# Sequence changes in a nanobody designed against RsfS

The target is ribosomal silencing factor RsfS from Aquificota.

Target sequence: MATIEKLKTALQAASDKKAEEPVILDLRKLSALADFFLIISSSSDIHGRTIADEITKRLKEKGTIPLSVEGYDLGNWILIDYGDIIIHIFRPETRELYGLENLWIDAPRIEPVELLK

Starting nanobody (numbered sequentially, not by an antibody scheme): QVQLQESGGGLVQAGGSLRLSCAASGRLFFLQDIGWYRQAPGKEREFVATIRFVGTTDYADSVKGRFTISRDNAKNTVYLQMNSLKPEDTAVYYCAAVAIVFASGDVRSAYKYQYWGQGTQVTVSS

Here is the predicted structure of the unmutated complex.
Amino acid sequence: MATIEKLKTALQAASDKKAEEPVILDLRKLSALADFFLIISSSSDIHGRTIADEITKRLKEKGTIPLSVEGYDLGNWILIDYGDIIIHIFRPETRELYGLENLWIDAPRIEPVELLK
Amino acid sequence: QVQLQESGGGLVQAGGSLRLSCAASGRLFFLQDIGWYRQAPGKEREFVATIRFVGTTDYADSVKGRFTISRDNAKNTVYLQMNSLKPEDTAVYYCAAVAIVFASGDVRSAYKYQYWGQGTQVTVSS
Repeated sequence: MATIEKLKTALQAASDKKAEEPVILDLRKLSALADFFLIISSSSDIHGRTIADEITKRLKEKGTIPLSVEGYDLGNWILIDYGDIIIHIFRPETRELYGLENLWIDAPRIEPVELLK
Repeated sequence: QVQLQESGGGLVQAGGSLRLSCAASGRLFFLQDIGWYRQAPGKEREFVATIRFVGTTDYADSVKGRFTISRDNAKNTVYLQMNSLKPEDTAVYYCAAVAIVFASGDVRSAYKYQYWGQGTQVTVSS
């Protein structure tokens, strides 16, 4: 499955489950560990798990399974590693605390609305 | 899952230096807080130093100023540079990793660490 197709599927799933404030970091020229981060906020631990479940369900229906899922039970930071994309579902205060967007401040951003067309 | 392997231990004279390495296997090392602990015979395992994935460090008072923790994310490795070694630094040194998504808690506490290496012996002779 192509990387951009994975990202579109994940973003659509998150959007359909009312994920908030999506940010997509393009890391292809900055890091060898992943091509993109998708960073989103949830309103509760349960909401975060709901978003994670929908993302993994839709990607599995397209034949793609994550390499790992971390933090699902606690829900304040759920990390889904697909290899080429890494999806971060944060509670807002945890998102601000870790500031992943600031660690890659120079990374180009892809506008979510452009990807969902 | 991460596996940790320590190296660089050995026998050294008091006042000498050693550099320990903690090599990690795992794609998400760059998001893990890593600590060093030590255990002398007949004693409880004690905190030595920690480095968070955002780069901040913390040290036990007994090693502050003598030991430096650092990380190289490109090599999936954390280092413990140990200077001005004393006989009381003699111990098995373990590196440990906190679960990636453990957002809070006291990183000095050993029970916060889910993954542990096998240990490397450091012996400081007088």

All structures and binding outcomes here come from computation, and none is measured.

## Phenylalanine 53 to threonine, valine 101 to proline

Q: How do threonine 53 and proline 101 affect the starting nanobody, the first incumbent?

A: The mutant is predicted to bind worse and is set aside. Phe53 originally rests on target Trp77, Tyr98, Leu100 and Leu103, and Val101 on target Glu70, Gly71 and Trp77. The mutant cannot be placed reliably. Small, polar threonine may suit the hydrophobic patch poorly, but either change could be responsible.

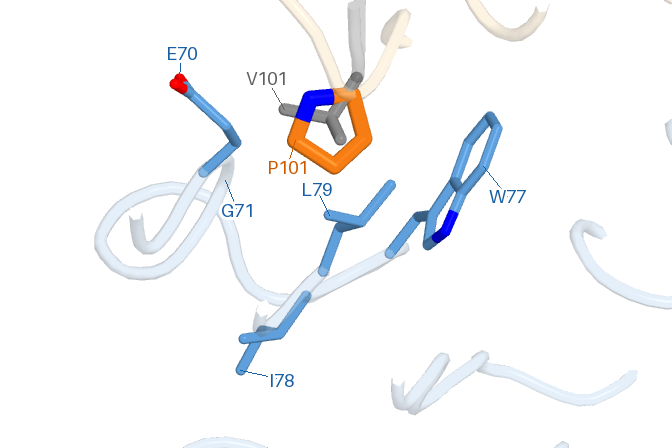
Valine 101 to proline near target Glu70, Gly71 and Trp77, with the old side chain gray, the new one orange and target residues blue. Dashes in these pictures mark polar contacts in a single prediction; the text follows the consensus of the predictions, so the two can differ.

## Alanine 99 to leucine, serine 104 to valine

Q: What do larger hydrophobic side chains do at binder positions 99 and 104?

A: This mutant is predicted to bind better and becomes the incumbent. Leu99 reaches target Glu70, where alanine has no lasting contact, while Val104 loses serine's faint touch on target Tyr98. Binder Arg27, Ile100 and Phe102 gain target Leu67, Tyr98 and Glu70 respectively, and Phe53 leaves target Trp77 and Leu100. Leucine's reach may help, though it is not tested alone.

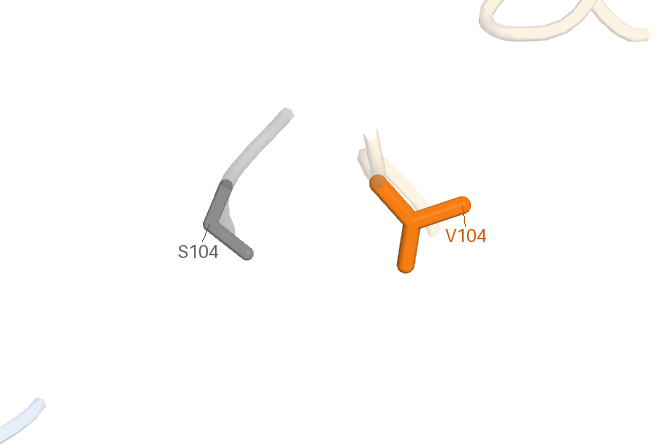
Serine 104 to valine, with the old binder laid onto the new pose and no target residue close enough to draw.

## Arginine 27 to tryptophan, leucine 28 to asparagine

Q: What if the binder's CDR1 loop takes Trp27 and Asn28?

A: It is predicted to bind far worse, so the incumbent stays. Arg27 forms a salt bridge with target Asp81, hydrogen-bonds to the backbone of target Leu33 and Gly83, and lies against target Leu67. Leu28 meets target Leu79. Removing both the charge and the aliphatic neighbour leaves no dependable pose.

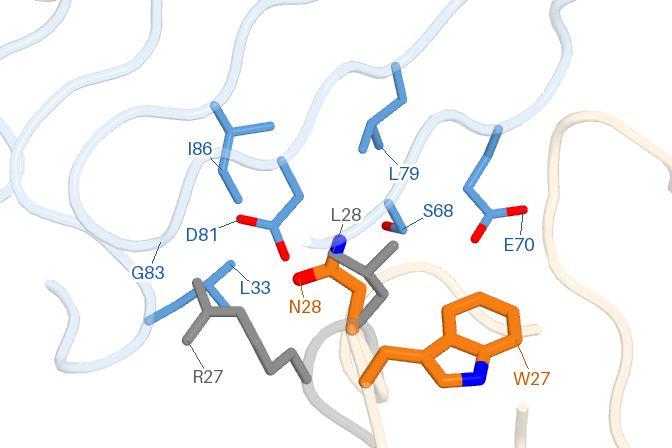
Arginine 27 to tryptophan and leucine 28 to asparagine, laid onto the earlier pose near target Leu33, Leu79 and Asp81.

## Arginine 27 to leucine

Q: How does leucine fare at binder position 27?

A: Predicted binding is far worse, and arginine is kept. No convincing complex emerges. Leucine offers hydrophobic surface but cannot replace the salt bridge to target Asp81 or the hydrogen bonds, which suggests those polar links matter.

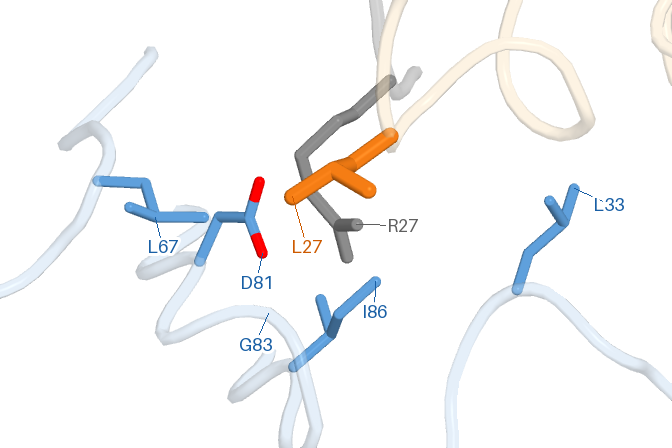
Arginine 27 to leucine beside target Leu33, Asp81 and Gly83.

## Valine 54 to isoleucine, valine 101 to proline

Q: What comes of pairing Ile54 with Pro101 in the binder?

A: The mutant is predicted to bind about as well as the incumbent, which stays. Position 54 loses target Leu103, and position 101 loses target Glu70 but keeps Trp77. Proline seems tolerable here, which points toward Thr53 as the first mutant's problem, although the surrounding sequences differ.

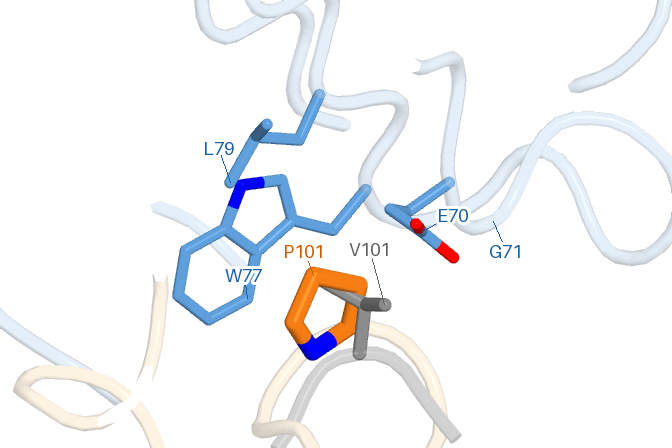
Valine 101 to proline beside target Glu70, Gly71, Trp77 and Leu79.

## Leucine 99 to phenylalanine, phenylalanine 102 to proline

Q: How does the binder respond to Phe99 and Pro102 in CDR3?

A: It is predicted to bind worse, and neither change is kept. Position 99 still meets target Glu70, but Pro102 only grazes target Asn76, whereas the aromatic ring covers Glu70 and Gly71. Other contacts reshuffle, with binder Ile100 trading target Tyr98 for Gly71. Losing the ring or constraining the loop could account for the result.

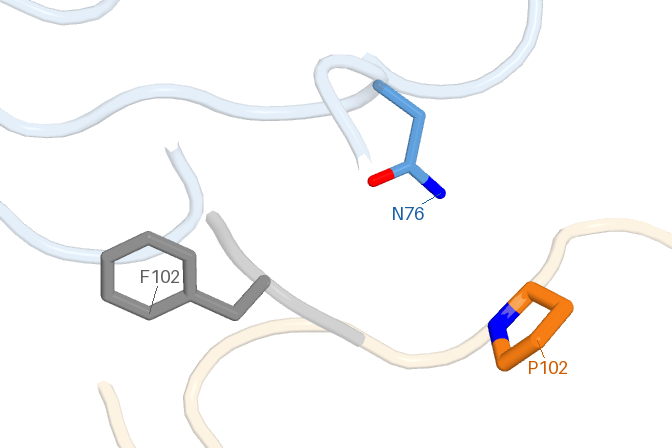
Phenylalanine 102 to proline near target Asn76, with the old binder laid onto the new pose.

## Leucine 31 to glutamate

Q: What does a negative charge do at binder position 31?

A: The mutant is predicted to bind far worse and is dropped. Leu31 leans on target Trp77, while the glutamate version has no trustworthy placement. A likely reason is the cost of burying a charge against a largely hydrophobic surface.

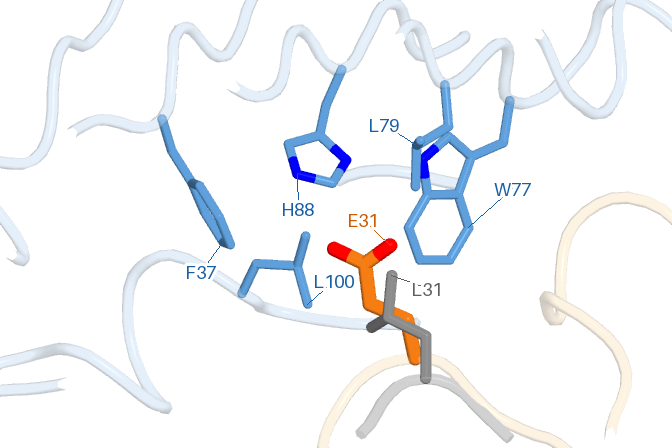
Leucine 31 to glutamate among target Phe37, Trp77, Leu79 and His88.

## Arginine 27 to lysine

Q: How does lysine compare with arginine at binder position 27?

A: With lysine the nanobody is predicted to bind far worse, so arginine remains. The pose becomes uncertain even though the charge is preserved. Lysine's single amine probably cannot span target Asp81 and the backbone of Leu33 and Gly83 as arginine's broad guanidinium group does.

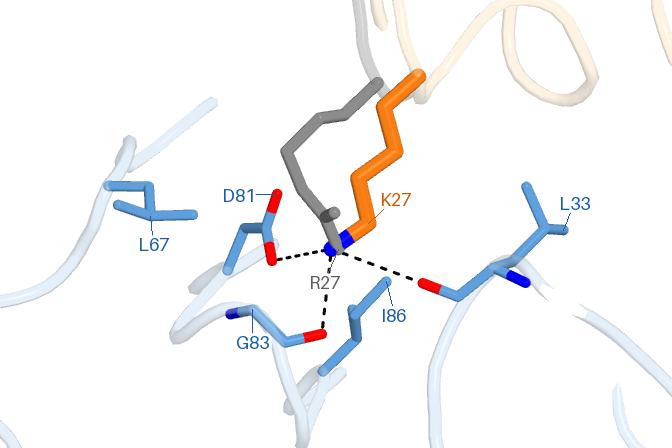
Arginine 27 to lysine beside target Leu33, Asp81 and Gly83.

## Leucine 28 to methionine, leucine 31 to methionine

Q: What happens when methionine replaces binder Leu28 and Leu31?

A: Binding is predicted to be far worse, and both leucines stay. They sit against target Leu79 and Trp77 respectively, but the mutant cannot be positioned with confidence. Methionine is also hydrophobic, so leucine's branched, less flexible shape may matter at one or both sites.

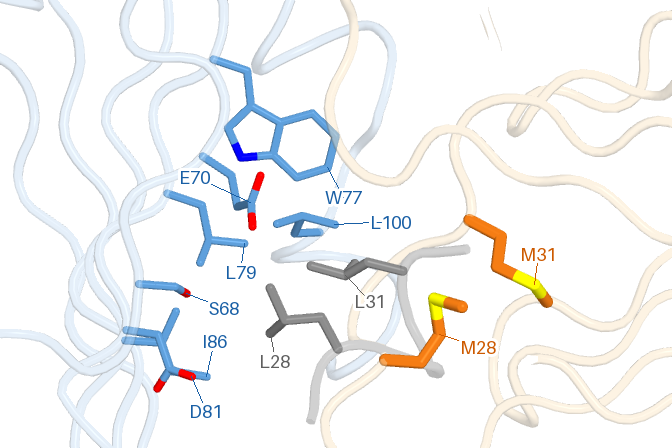
Leucines 28 and 31 to methionine near target Trp77, Leu79 and Asp81.

## Arginine 27 to proline

Q: What is the effect of proline at binder position 27?

A: This mutant is predicted to bind far worse and is discarded. Its placement is unresolved. Proline has neither a charge for target Asp81 nor a hydrogen-bond donor for the target backbone. Given the other replacements here, losing arginine seems explanation enough.

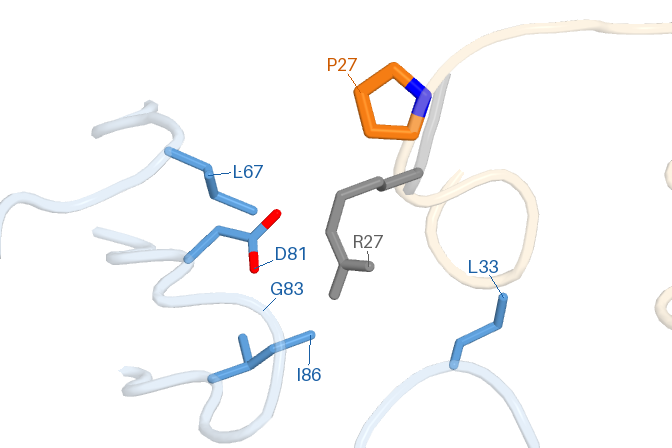
Arginine 27 to proline beside target Leu33, Asp81 and Gly83.

## Valine 98 to lysine, isoleucine 100 to leucine

Q: How does the binder do with Lys98 and Leu100?

A: It is predicted to bind worse, leaving the incumbent in place. Position 98 has no persistent target contact before or after. Binder Leu100 meets target Trp77 and Tyr98 just as isoleucine does, and Phe53 regains target Trp77. These contacts do not explain the decline.

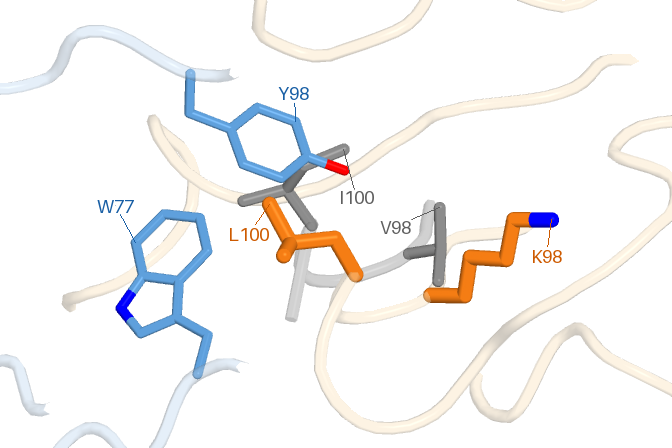
Valine 98 to lysine and isoleucine 100 to leucine, with target Trp77 and Tyr98.

## Isoleucine 100 to leucine, phenylalanine 102 to tyrosine

Q: What if binder Leu100 comes with Tyr102?

A: The mutant is predicted to bind better, and both changes carry forward. Position 100 keeps target Trp77 and Tyr98. Tyr102 still lies on target Glu70 and Gly71, and adds hydrogen bonds to Glu70 and the Gly71 backbone. Binder Phe53 also recovers target Leu100. The new hydroxyl is a plausible source of the gain, although tyrosine is not tested alone.

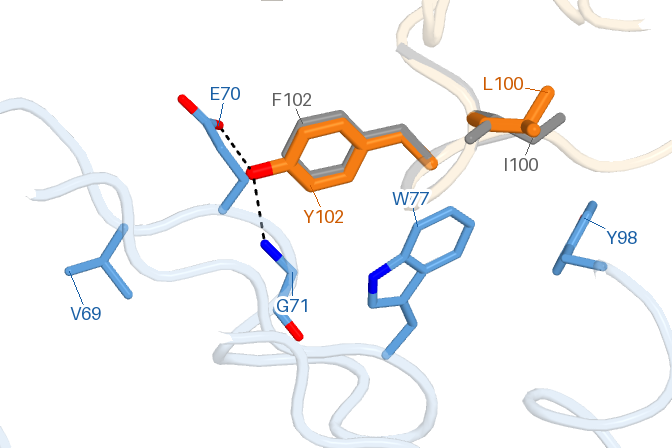
Isoleucine 100 to leucine and phenylalanine 102 to tyrosine, with target Glu70, Gly71, Trp77 and Tyr98.

## Valine 54 to threonine, valine 104 to serine

Q: What follows when the binder takes polar Thr54 and Ser104?

A: Predicted binding is better, making this the incumbent. Neither position holds a steady contact before or after. Binder Phe30 gains target Ile86, Phe53 loses target Leu100, and Arg27 loses its packing against target Asp81 but keeps the salt bridge. The contacts offer no clear explanation.

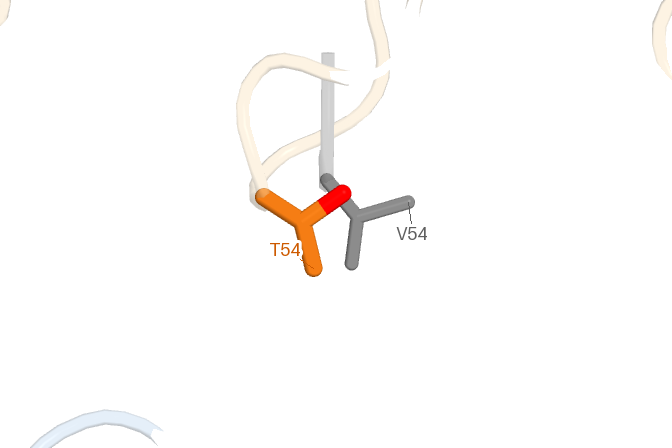
Valine 54 to threonine, with no target residue near enough to draw.

## Valine 101 to leucine, tyrosine 102 to phenylalanine

Q: What do Leu101 and Phe102 do together in the binder?

A: The mutant is predicted to bind far worse and is not kept. Leu101 retains valine's partners, target Glu70, Gly71 and Trp77. Phe102 gives up tyrosine's links to target Glu70 and Gly71, instead touching target Leu74 and hydrogen-bonding through its backbone to target Tyr98. The missing hydroxyl probably contributes, but earlier incumbents also carry Phe102, so the bulkier leucine may be shifting the loop too.

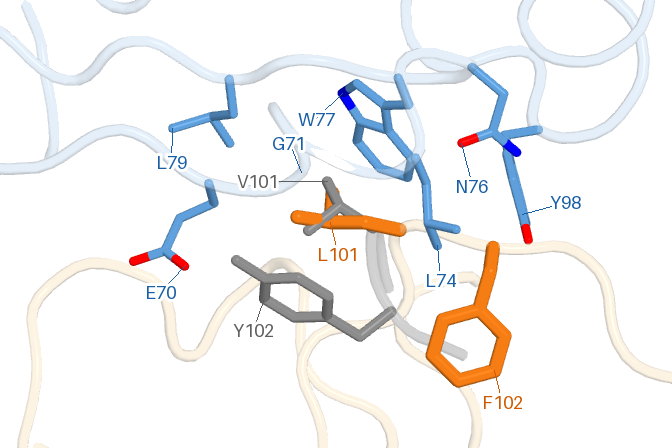
Valine 101 to leucine and tyrosine 102 to phenylalanine among target Glu70, Gly71, Leu74, Trp77 and Tyr98.

## Phenylalanine 30 to alanine

Q: How does alanine compare with phenylalanine at binder position 30?

A: The alanine mutant is predicted to bind better and takes over as incumbent. Phe30 contacts target Leu33, Phe37, Ile86 and Trp104, while Ala30 only brushes Leu33. Binder Leu31 moves from target Trp77 to Leu33. The lost contacts do not explain a gain, but removing the ring may let CDR1 settle more comfortably.

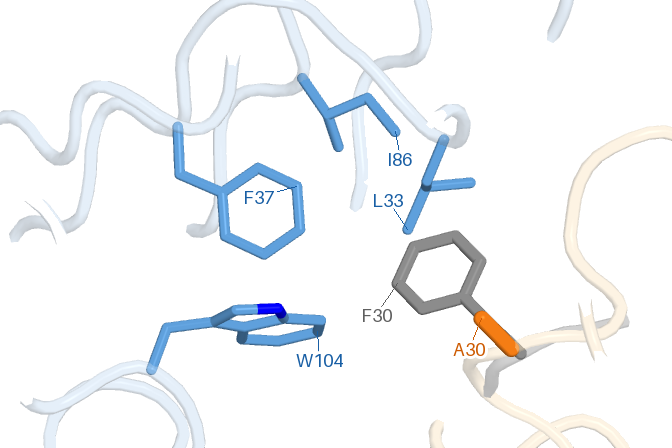
Phenylalanine 30 to alanine among target Leu33, Phe37, Ile86 and Trp104.

## Phenylalanine 53 to isoleucine

Q: What does isoleucine do at binder position 53?

A: It is predicted to make binding worse, so phenylalanine stays. Phe53 reaches target Tyr98 and Leu103, while Ile53 keeps only Leu103. The longer, flat ring appears better suited to this helical surface.

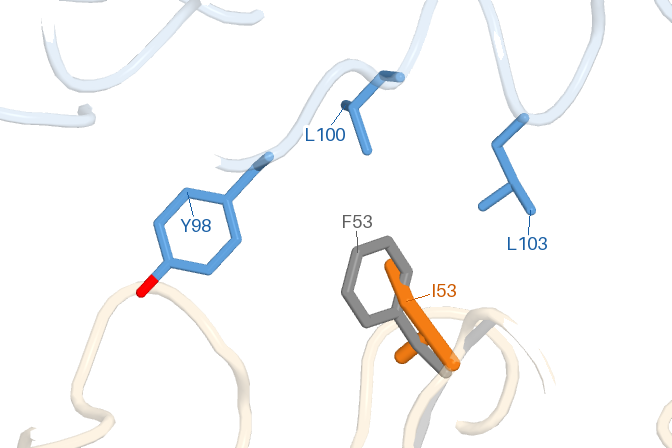
Phenylalanine 53 to isoleucine beside target Tyr98, Leu100 and Leu103.

## The resulting design

The best of the series is the incumbent carrying Ala30, predicted to bind far better than the start and with a confidently modelled interface. Its changes are phenylalanine 30 to alanine, valine 54 to threonine, alanine 99 to leucine, isoleucine 100 to leucine and phenylalanine 102 to tyrosine. Position 104 is serine again.

Final sequence: QVQLQESGGGLVQAGGSLRLSCAASGRLFALQDIGWYRQAPGKEREFVATIRFTGTTDYADSVKGRFTISRDNAKNTVYLQMNSLKPEDTAVYYCAAVLLVYASGDVRSAYKYQYWGQGTQVTVSS

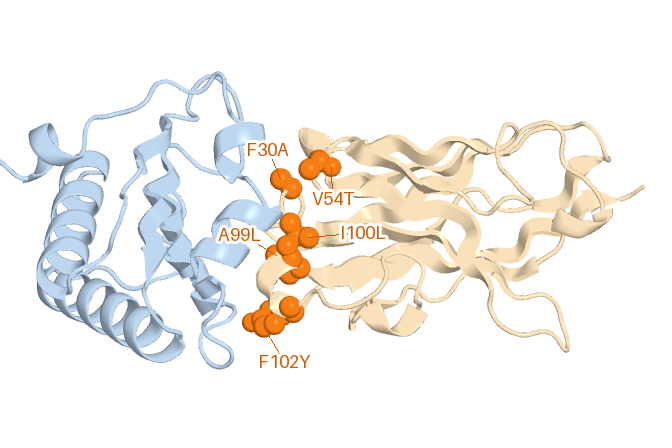
The whole final complex, with the target pale blue, the binder pale orange and side chains that differ from the start as orange spheres.

## What RsfS wants from a binder

The predictions most clearly favor arginine at binder position 27, pairing with target Asp81 and hydrogen-bonding to the loop backbone at Leu33 and Gly83. Nearby they favor Leu28 against target Leu79, Leu31 against target Leu33 and Trp104, and a small alanine over phenylalanine at position 30.

In CDR2, they favor aromatic Phe53 on the target's helical Tyr98 and Leu103. In CDR3, aliphatic Leu99, Leu100 and Val101 together cover target Glu70, Gly71, Trp77, Leu79 and Tyr98, while Tyr102 supplies a ring and hydrogen bonds at target Glu70 and Gly71. These CDR3 preferences are less certain because they rest on paired changes, as does the preference for small polar residues at binder positions 54 and 104.

The predictions argue against replacing binder Arg27, even with lysine, placing an acid at 31, or removing the ring at 53. They also disfavor the pairs Met28 with Met31, Phe99 with Pro102, Lys98 with Leu100, and Leu101 with Phe102.